Mutating a minibinder against the small subunit of p-cumate 2,3-dioxygenase

The target was the small oxygenase component of the p-cumate 2,3-dioxygenase system: MTTQAITERLLLRLEAEEFLVEEAAILDEWRMDDWLALFTEDCRYVVPSTDKPDGDPATDLTLVDDDHERLYWRVHRLKSRHAHREFPSSRTRRQISNVRILAADDDGFTATCTVVVYRYRHGQQDHFVGKYVHELVRTPDGLRIKGRRAELDLERLSPNGAISMVF

The starting design was a helical minibinder of 86 residues: GSSSSREEAREIVNEILEELVEEGGGQSALELLLKLMDELDEYDFEDEEEEKEVLRELLKEEGIDIDDEEVLEEILDEIDFLSMIV

Predicted complex (target, then binder):
């Protein structure tokens, strides 16, 4: 493996990480229009069933299966929630780690990562850990999300009502 | 203080979700929250009071009868959080 090939792989991973960190910041700052703008018009957003975390991504038993129109309405509701409350219901801090490139070509790449979402509310702290896969495409305006997959552990909820992993 | 009242509401929500987990496994609780999320996404609410009233009705259709406004608010907060992590 040449020095140039190693450098190209490292730069690609850094590019992926920069995108993922910016997405995390957008979500933590409740910039819902900016978040929606990260998606392509033909995007697909899935959350698979926890009973089959490595199963067929096109299974009929997905927990969430959204297109751009569904994401638009979710963002619309979240914006309304944010505008109608004096304070956000909770504060979050997302940590992105374990960034890996699964596939890449001239048109874009697919990256996986771990996201830890720390949540602070009413004097309590809890967290959620998820594994995410982003299919990213290159456009004249930068990277956009064509596909996003979130793998959740549904074994148990935390004592504070958060959706979380149980060991 | 009001933080103590919100803690009590959160405990009630946790008990509801744990009961669902005991009856149908962990997927049952998440499935309920995701179903509510999808249904609430169909509305263009004028204010939070309308949203809580619709949530109350959706929960009643699922066999869950909630009168406490703070419990309804806590459920909405969980749905908001879920909406931002899925």
């Amino acid at each position: 493996m040449t020095t140039q090939a190693i450098t190209e792989r490292l730069l690609l991973r850094l590019e992926a990480e920069e995108f993922l960190v910016e997405e995390a910041a957008i979500l933590d700052e409740w910039r819902m229009d900016d978040w929606l703008a990260l998606f392509t018009e033909d995007c697909r957003y899935v959350v698979p069933s926890t009973d089959k975390p490595d199963g067929d991504p096109a299974t009929d038993l997905t927990l969430v299966d959204d297109d751009h129109e569904r994401l638009y309405w979710r963002v619309h509701r979240l914006k309304s929630r944010h505008a109608h409350r004096e304070f956000p219901s909770s504060r979050t801090r997302r940590q992105i780690s374990n960034v890996r490139i699964l596939a890449a070509d001239d048109d874009g790449f697919t990256a996986t990562c771990t996201v830890v979402v720390y949540r602070y509310r009413h004097g309590q702290q809890d967290h959620f850990v998820g594994k995410y896969v982003h299919e990213l495409v290159r456009t004249p305006d930068g990277l956009r999300i064509k596909g996003r997959r979130a793998e959740l552990d549904l074994e148990r909820l935390s004592p504070n009502g958060a959706i979380s992993m149980v060991f | 203080g009001s933080s103590s009242s919100r803690e009590e509401a959160r405990e009630i929500v946790n008990e509801i979700l744990e009961e669902l987990v005991e009856e149908g496994g962990g997927q049952s609780a998440l499935e309920l929250l995701l179903k509510l999320m999808d249904e609430l996404d169909e509305y263009d609410f004028e204010d939070e009071e309308e949203e809580k009233e619709v949530l109350r009705e959706l929960l009643k259709e699922e066999g869950i009868d909630i009168d406490d406004e703070e419990v309804l608010e806590e459920i909405l907060d969980e749905i908001d959080f879920l909406s931002m992590i899925v």

It sat mainly on its second and fourth helices. The binder's Leu30 and Leu34 leaned on the target's Leu63, while its Phe81, Met84 and Ile85 met a largely hydrophobic surface including Trp30, Val117 and Phe128. Acidic binder side chains paired with the target's many arginines. Every structure and binding effect described here was computed, and would need confirming by experiment.

1. With L30V, L40N and D80V introduced, predicted affinity fell sharply. The binder's Leu30 had nestled against the target's Leu63, Leu152 and Leu154, and its Asp80 had paired with target Arg77 and Arg81. Valine offers less reach and no charge, but no reliable pose emerged to show what mattered.

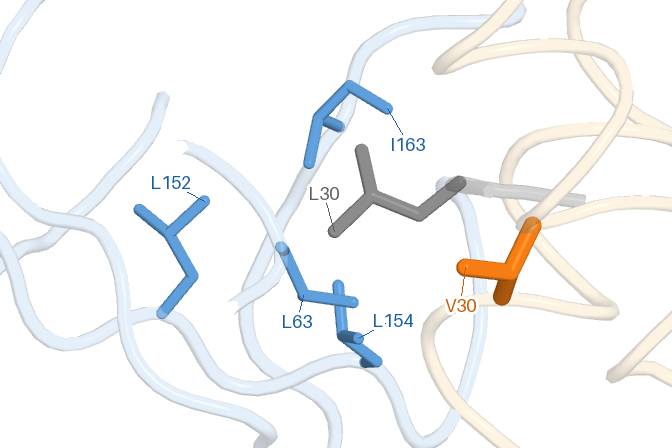
L30V near target Leu63, Leu152 and Leu154, with the variant overlaid on the earlier pose (old side chain gray, new orange, target residues blue). Only one of the repeated predictions is pictured each time, with dashes for its possible hydrogen bonds; the text follows the consensus of the predictions, so the two can differ.

2. Relative to the parent sequence, L40F, D47E, E51D and D77Q made a far poorer predicted binder, again without a dependable pose. The binder's Asp77 had formed salt bridges with target Arg81, Arg85 and Arg121, so neutralizing it was a plausible cause.

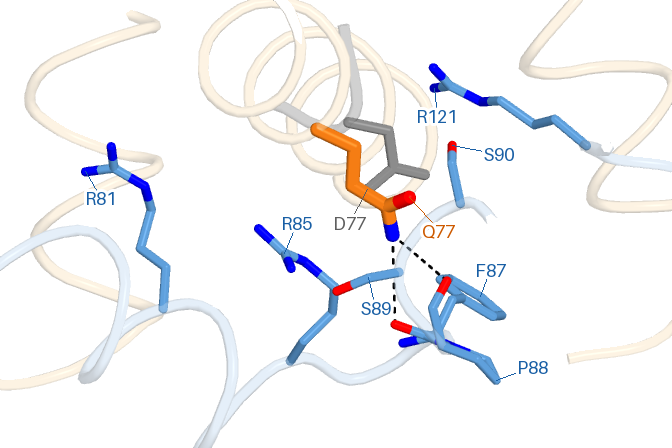
D77Q with target Arg81, Arg85 and Arg121.

3. The E46L, E74K, S83R variant performed far worse than the parent sequence in the model, and bound in a different pose. The binder's Lys74 lost the salt bridge to target Arg121. Its Arg83 replaced a serine hydrogen-bonded to target Arg77 and lay beside Arg81, probably an unwelcome meeting of positive charges.

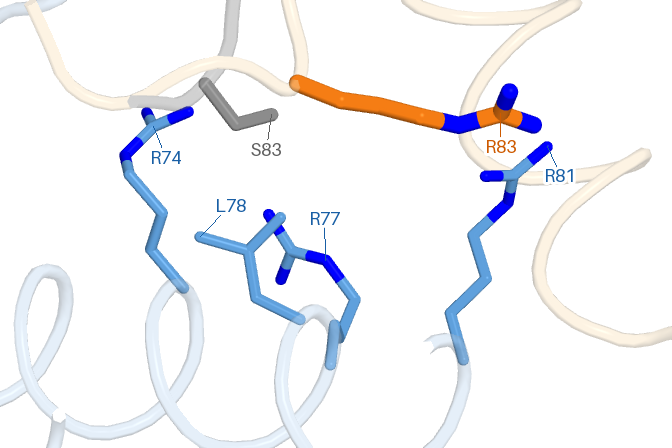
S83R with target Arg74, Arg77, Leu78 and Arg81.

4. Given R6F, Q27S, E48D and I85Y, the binder was predicted to be a much looser partner. The pose shifted, and binder Ser27 lacked glutamine's hydrogen bond to target Ser49. Binder Tyr85 left isoleucine's place against target Val117 and Phe128 for Trp30, Thr92 and Arg94, suggesting a poor fit at the original site.

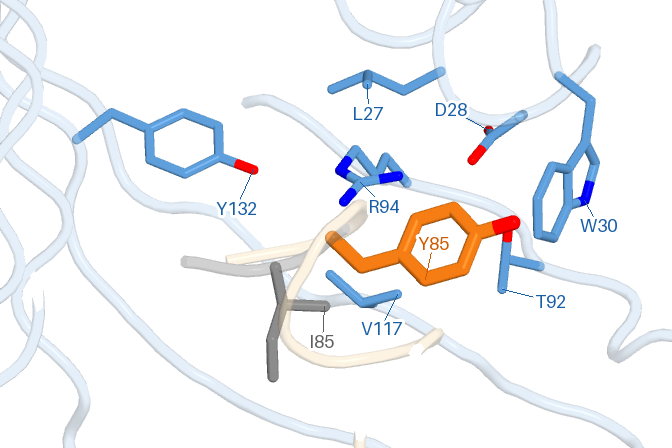
I85Y with target Trp30, Thr92, Arg94 and Val117.

5. E7F, Q27T, E31F and E78Y appeared to impair predicted binding. In a shifted pose, binder Tyr78 touched target Phe167 where glutamate had paired with Arg119, and binder positions 27 and 31 lost hold of target Ser49 and Leu63. The new aromatic contacts seemingly did not compensate.

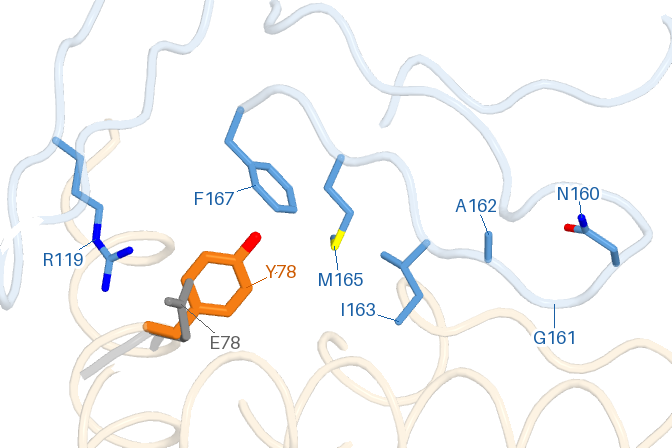
E78Y with target Arg119 and Phe167.

6. With E46P, E74Q and L76F in place, modelled binding was much weaker. Binder Phe76 reached target Arg85 as well as Arg81, but binder Gln74 gave up the salt bridge to Arg121. The pose moved, and the binder's Leu30 came away from target Leu154.

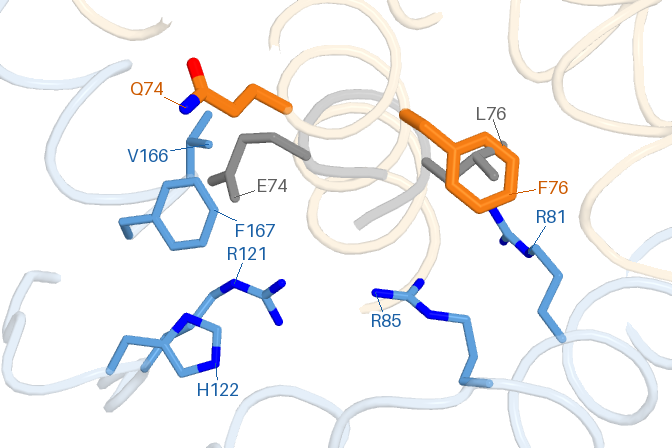
E74Q and L76F with target Arg81, Arg85 and Arg121.

7. After G26V, E74N and M84F, computed affinity dropped steeply. Binder Phe84 still met target Trp30, Met32 and Leu78, but lost methionine's contact with Leu27 and its backbone hydrogen bond to Arg94. A rigid ring may suit that spot less well, though binder Asn74 also gave up the Arg121 salt bridge.

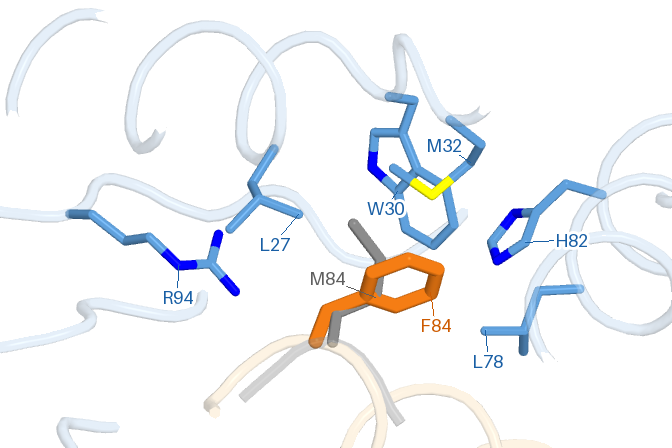
M84F with target Leu27, Trp30, Met32, Leu78 and Arg94.

8. N14D, E18Q, Q27E and V86T made a better predicted binder, which became the parent sequence. Binder Glu27 extended glutamine's hydrogen bonding from target Ser49 to Thr50 and the backbone of Asp51, despite the nearby like charge. Binder Thr86 kept valine's contact with target Val47 and added a hydrogen bond to Arg74. Either gain could explain the result; binder Asp14 and Gln18 made no lasting contact.

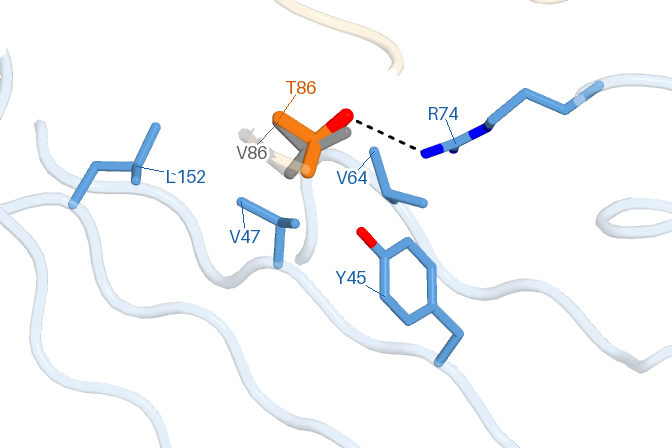
V86T with target Tyr45, Val47 and Arg74.

9. The R10H, D38N, E74Q variant was predicted to perform worse than the new parent sequence. Binder His10 hydrogen-bonded to target Arg121 and Gln124, and binder Gln74 retained the contacts with His122. Binder Asn38 found new hydrogen bonds but lost the salt bridge to target Arg70, perhaps the greater cost.

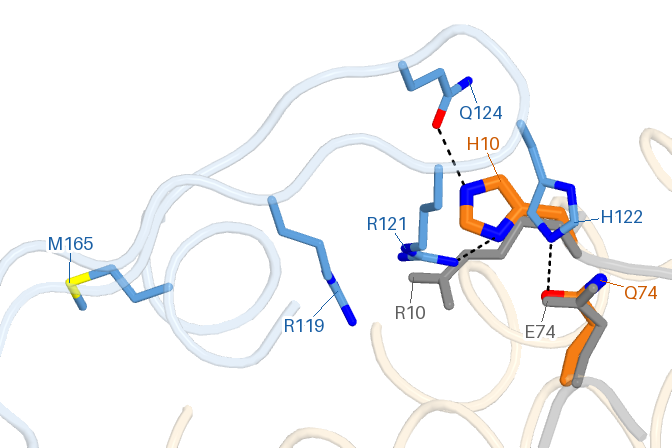
R10H and E74Q with target Arg121, His122 and Gln124.

10. Carrying E46I, E73D and I85W, the binder was a looser partner in the model. Binder Trp85 added contacts with target Val117 and Leu152, and binder Asp73 paired with Arg85. However, the binder's Thr86 lost its hydrogen bond to target Arg74, hinting that the bulky neighbor disturbed the terminus.

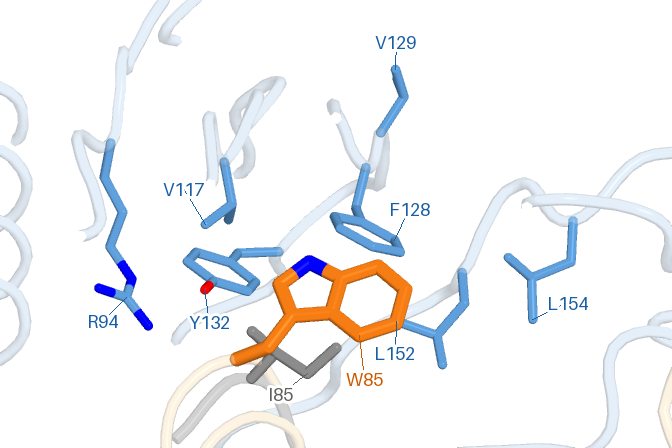
I85W with target Val117, Phe128, Tyr132 and Leu152.

11. E48W, E78K and S83M appeared to impair modelled binding severely, and the pose shifted. Binder Trp48 lost the salt bridge to target Arg81, Lys78 those to Arg119 and Arg121, and Met83 the hydrogen bond to Arg77. Each mutation removed a partner for a target arginine.

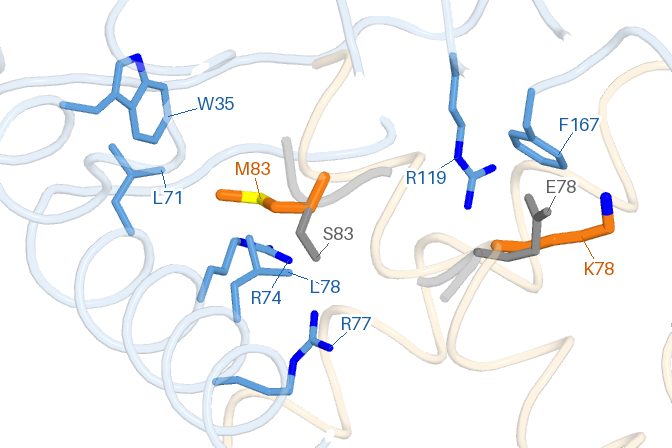
S83M and E78K with target Arg74, Arg77, Leu78 and Arg119.

12. With L17F, A29V and D41S in place, predicted binding was about the same, and the parent sequence was kept. Binder Phe17 and Val29 only grazed the target. Binder Ser41 gave up aspartate's salt bridge to target Arg77, suggesting that this pairing was dispensable here.

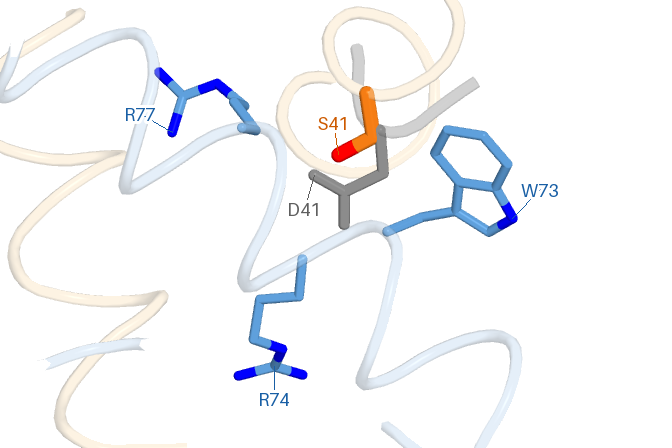
D41S with target Trp73, Arg74 and Arg77.

13. With E48R, F81E and T86Y introduced, computed affinity plunged. Binder Phe81 had lain against target Thr92, Val117 and Phe128; in a shifted pose, glutamate instead bonded to Ser89, Ser90, Arg119 and Arg121. Binder Arg48 turned an attraction to target Arg81 into a likely repulsion, and binder Tyr86 lacked the hydrogen bond to Arg74.

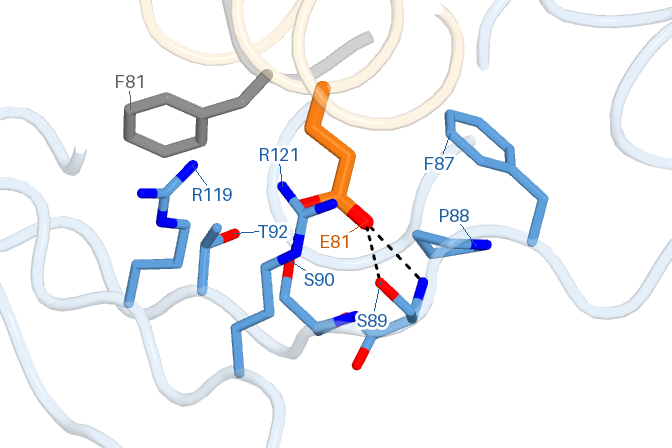
F81E with target Ser89, Ser90, Arg119 and Arg121.

14. E48Q, I79S and F81E made a far poorer predicted binder. The pose shifted, binder Glu81 again turned toward target Ser89, Ser90 and Arg121, and binder Gln48 lost the salt bridge to Arg81. Polar contacts seemed a poor substitute for phenylalanine, although both F81E candidates also changed position 48.

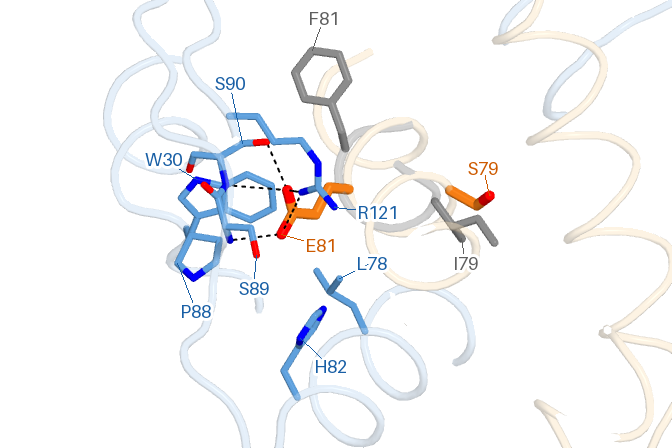
F81E and I79S with target Trp30, Ser89, Ser90 and Arg121.

15. The D38S, D41N, E73N variant performed worse than the parent sequence in the model. Binder positions 38 and 41 lost their salt bridges to target Arg70 and Arg77, and position 73 left Phe87. Since candidate 12 had tolerated a neutral residue at 41, losing binder Asp38 was the likelier cause.

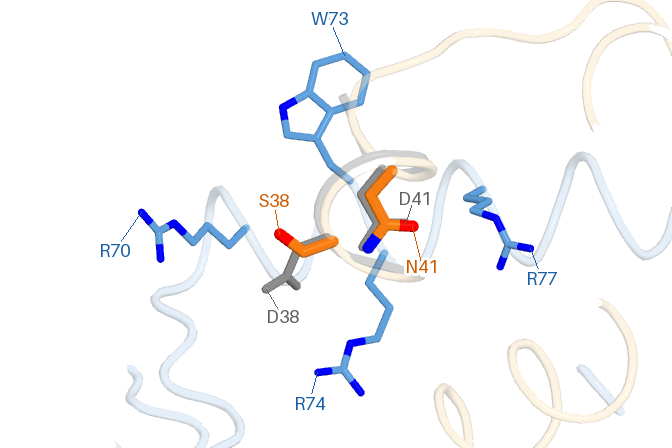
D41N and D38S with target Arg70, Arg74 and Arg77.

16. Given E7D, E27L, M37H and E73D, the binder was expected to be a far looser partner. Binder Leu27 could not form glutamate's hydrogen bonds to the target's Ser49 to Asp51 loop, and binder His37 only brushed Arg74, where methionine had rested. The pose shifted too.

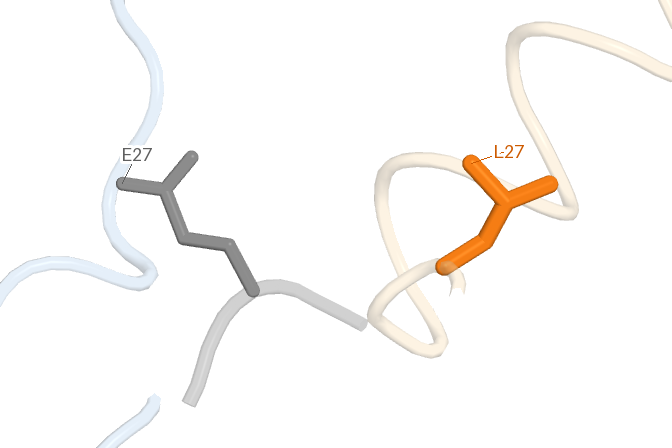
E27L, with the old binder overlaid on the new pose and no target residue near enough to draw.

17. R10M, G26V and E31R appeared to improve predicted binding, and were carried into the parent sequence. Binder Met10 removed a positive charge near target Arg119 and Arg121 and lay along Arg121, His122 and Gln124. Binder Val26 reached target Leu154 and Glu155, while binder Arg31 settled against Leu63. Less repulsion and closer packing probably helped, though G26V had also featured in the much weaker candidate 7.

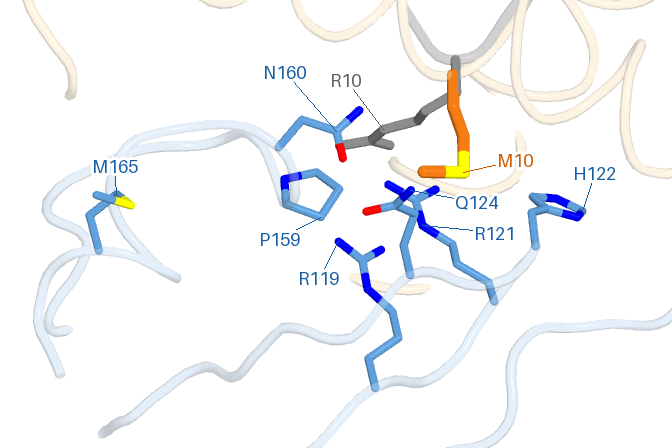
R10M with target Arg119, Arg121, His122 and Gln124.

18. With D41N, E48L and S83A in place, modelled binding was weaker than for that parent sequence. Binder Ala83 still touched target Arg74 and Leu78 but had no hydroxyl for Arg77. Binder Asn41 and Leu48 also dropped salt bridges to target Arg77 and Arg81, so the losses may have added up.

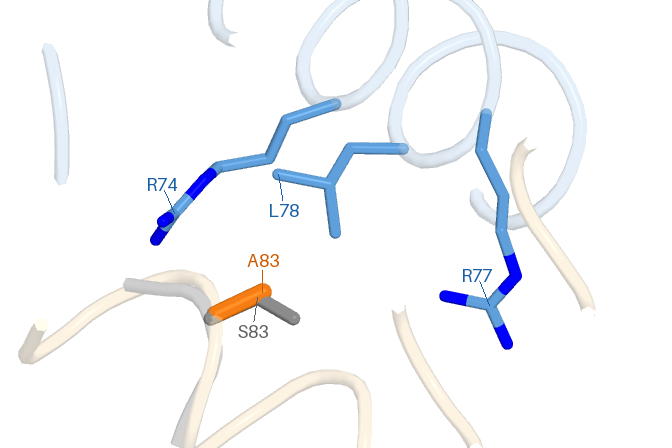
S83A with target Arg74, Arg77 and Leu78.

Candidate 17 was the best design overall, with a confidently modelled interface and better predicted binding than the start. It combined N14D, E18Q, Q27E and V86T with R10M, G26V and E31R.

Its sequence was: GSSSSREEAMEIVDEILQELVEEGGVESALRLLLKLMDELDEYDFEDEEEEKEVLRELLKEEGIDIDDEEVLEEILDEIDFLSMIT

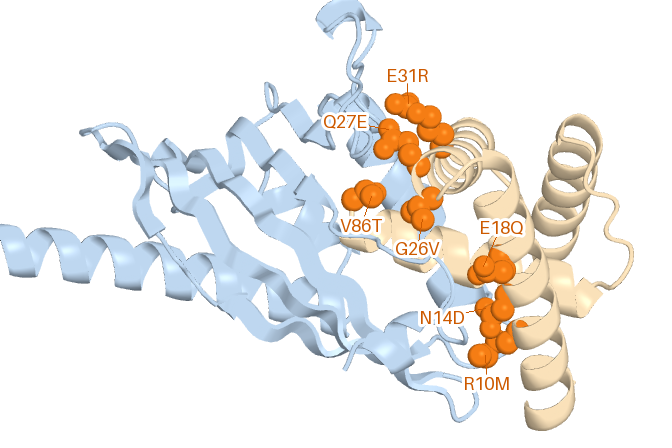
The final complex, with the target pale blue, the binder pale orange and side chains changed from the start as orange spheres.

Because mutations always came in groups, the lessons for individual positions are inferences. The predictions favored a hydrophobic core of binder Phe81, Met84 and Ile85 against the target's Trp30, Val117 and Phe128, with binder Leu30 and Leu34 on target Leu63. Around it they favored acids at binder positions 38, 48, 74, 77, 78 and 80, facing target Arg70, Arg81, Arg85, Arg119 and Arg121, while the acid at 41 seemed optional.

They also favored small hydroxyl side chains at binder positions 83 and 86 for target Arg77 and Arg74, glutamate at 27 for the target's Ser49 loop, and an uncharged methionine at 10. They argued against new positive charges facing the target's arginines, a charge at binder position 81, and bulky aromatic rings at 84 or 85.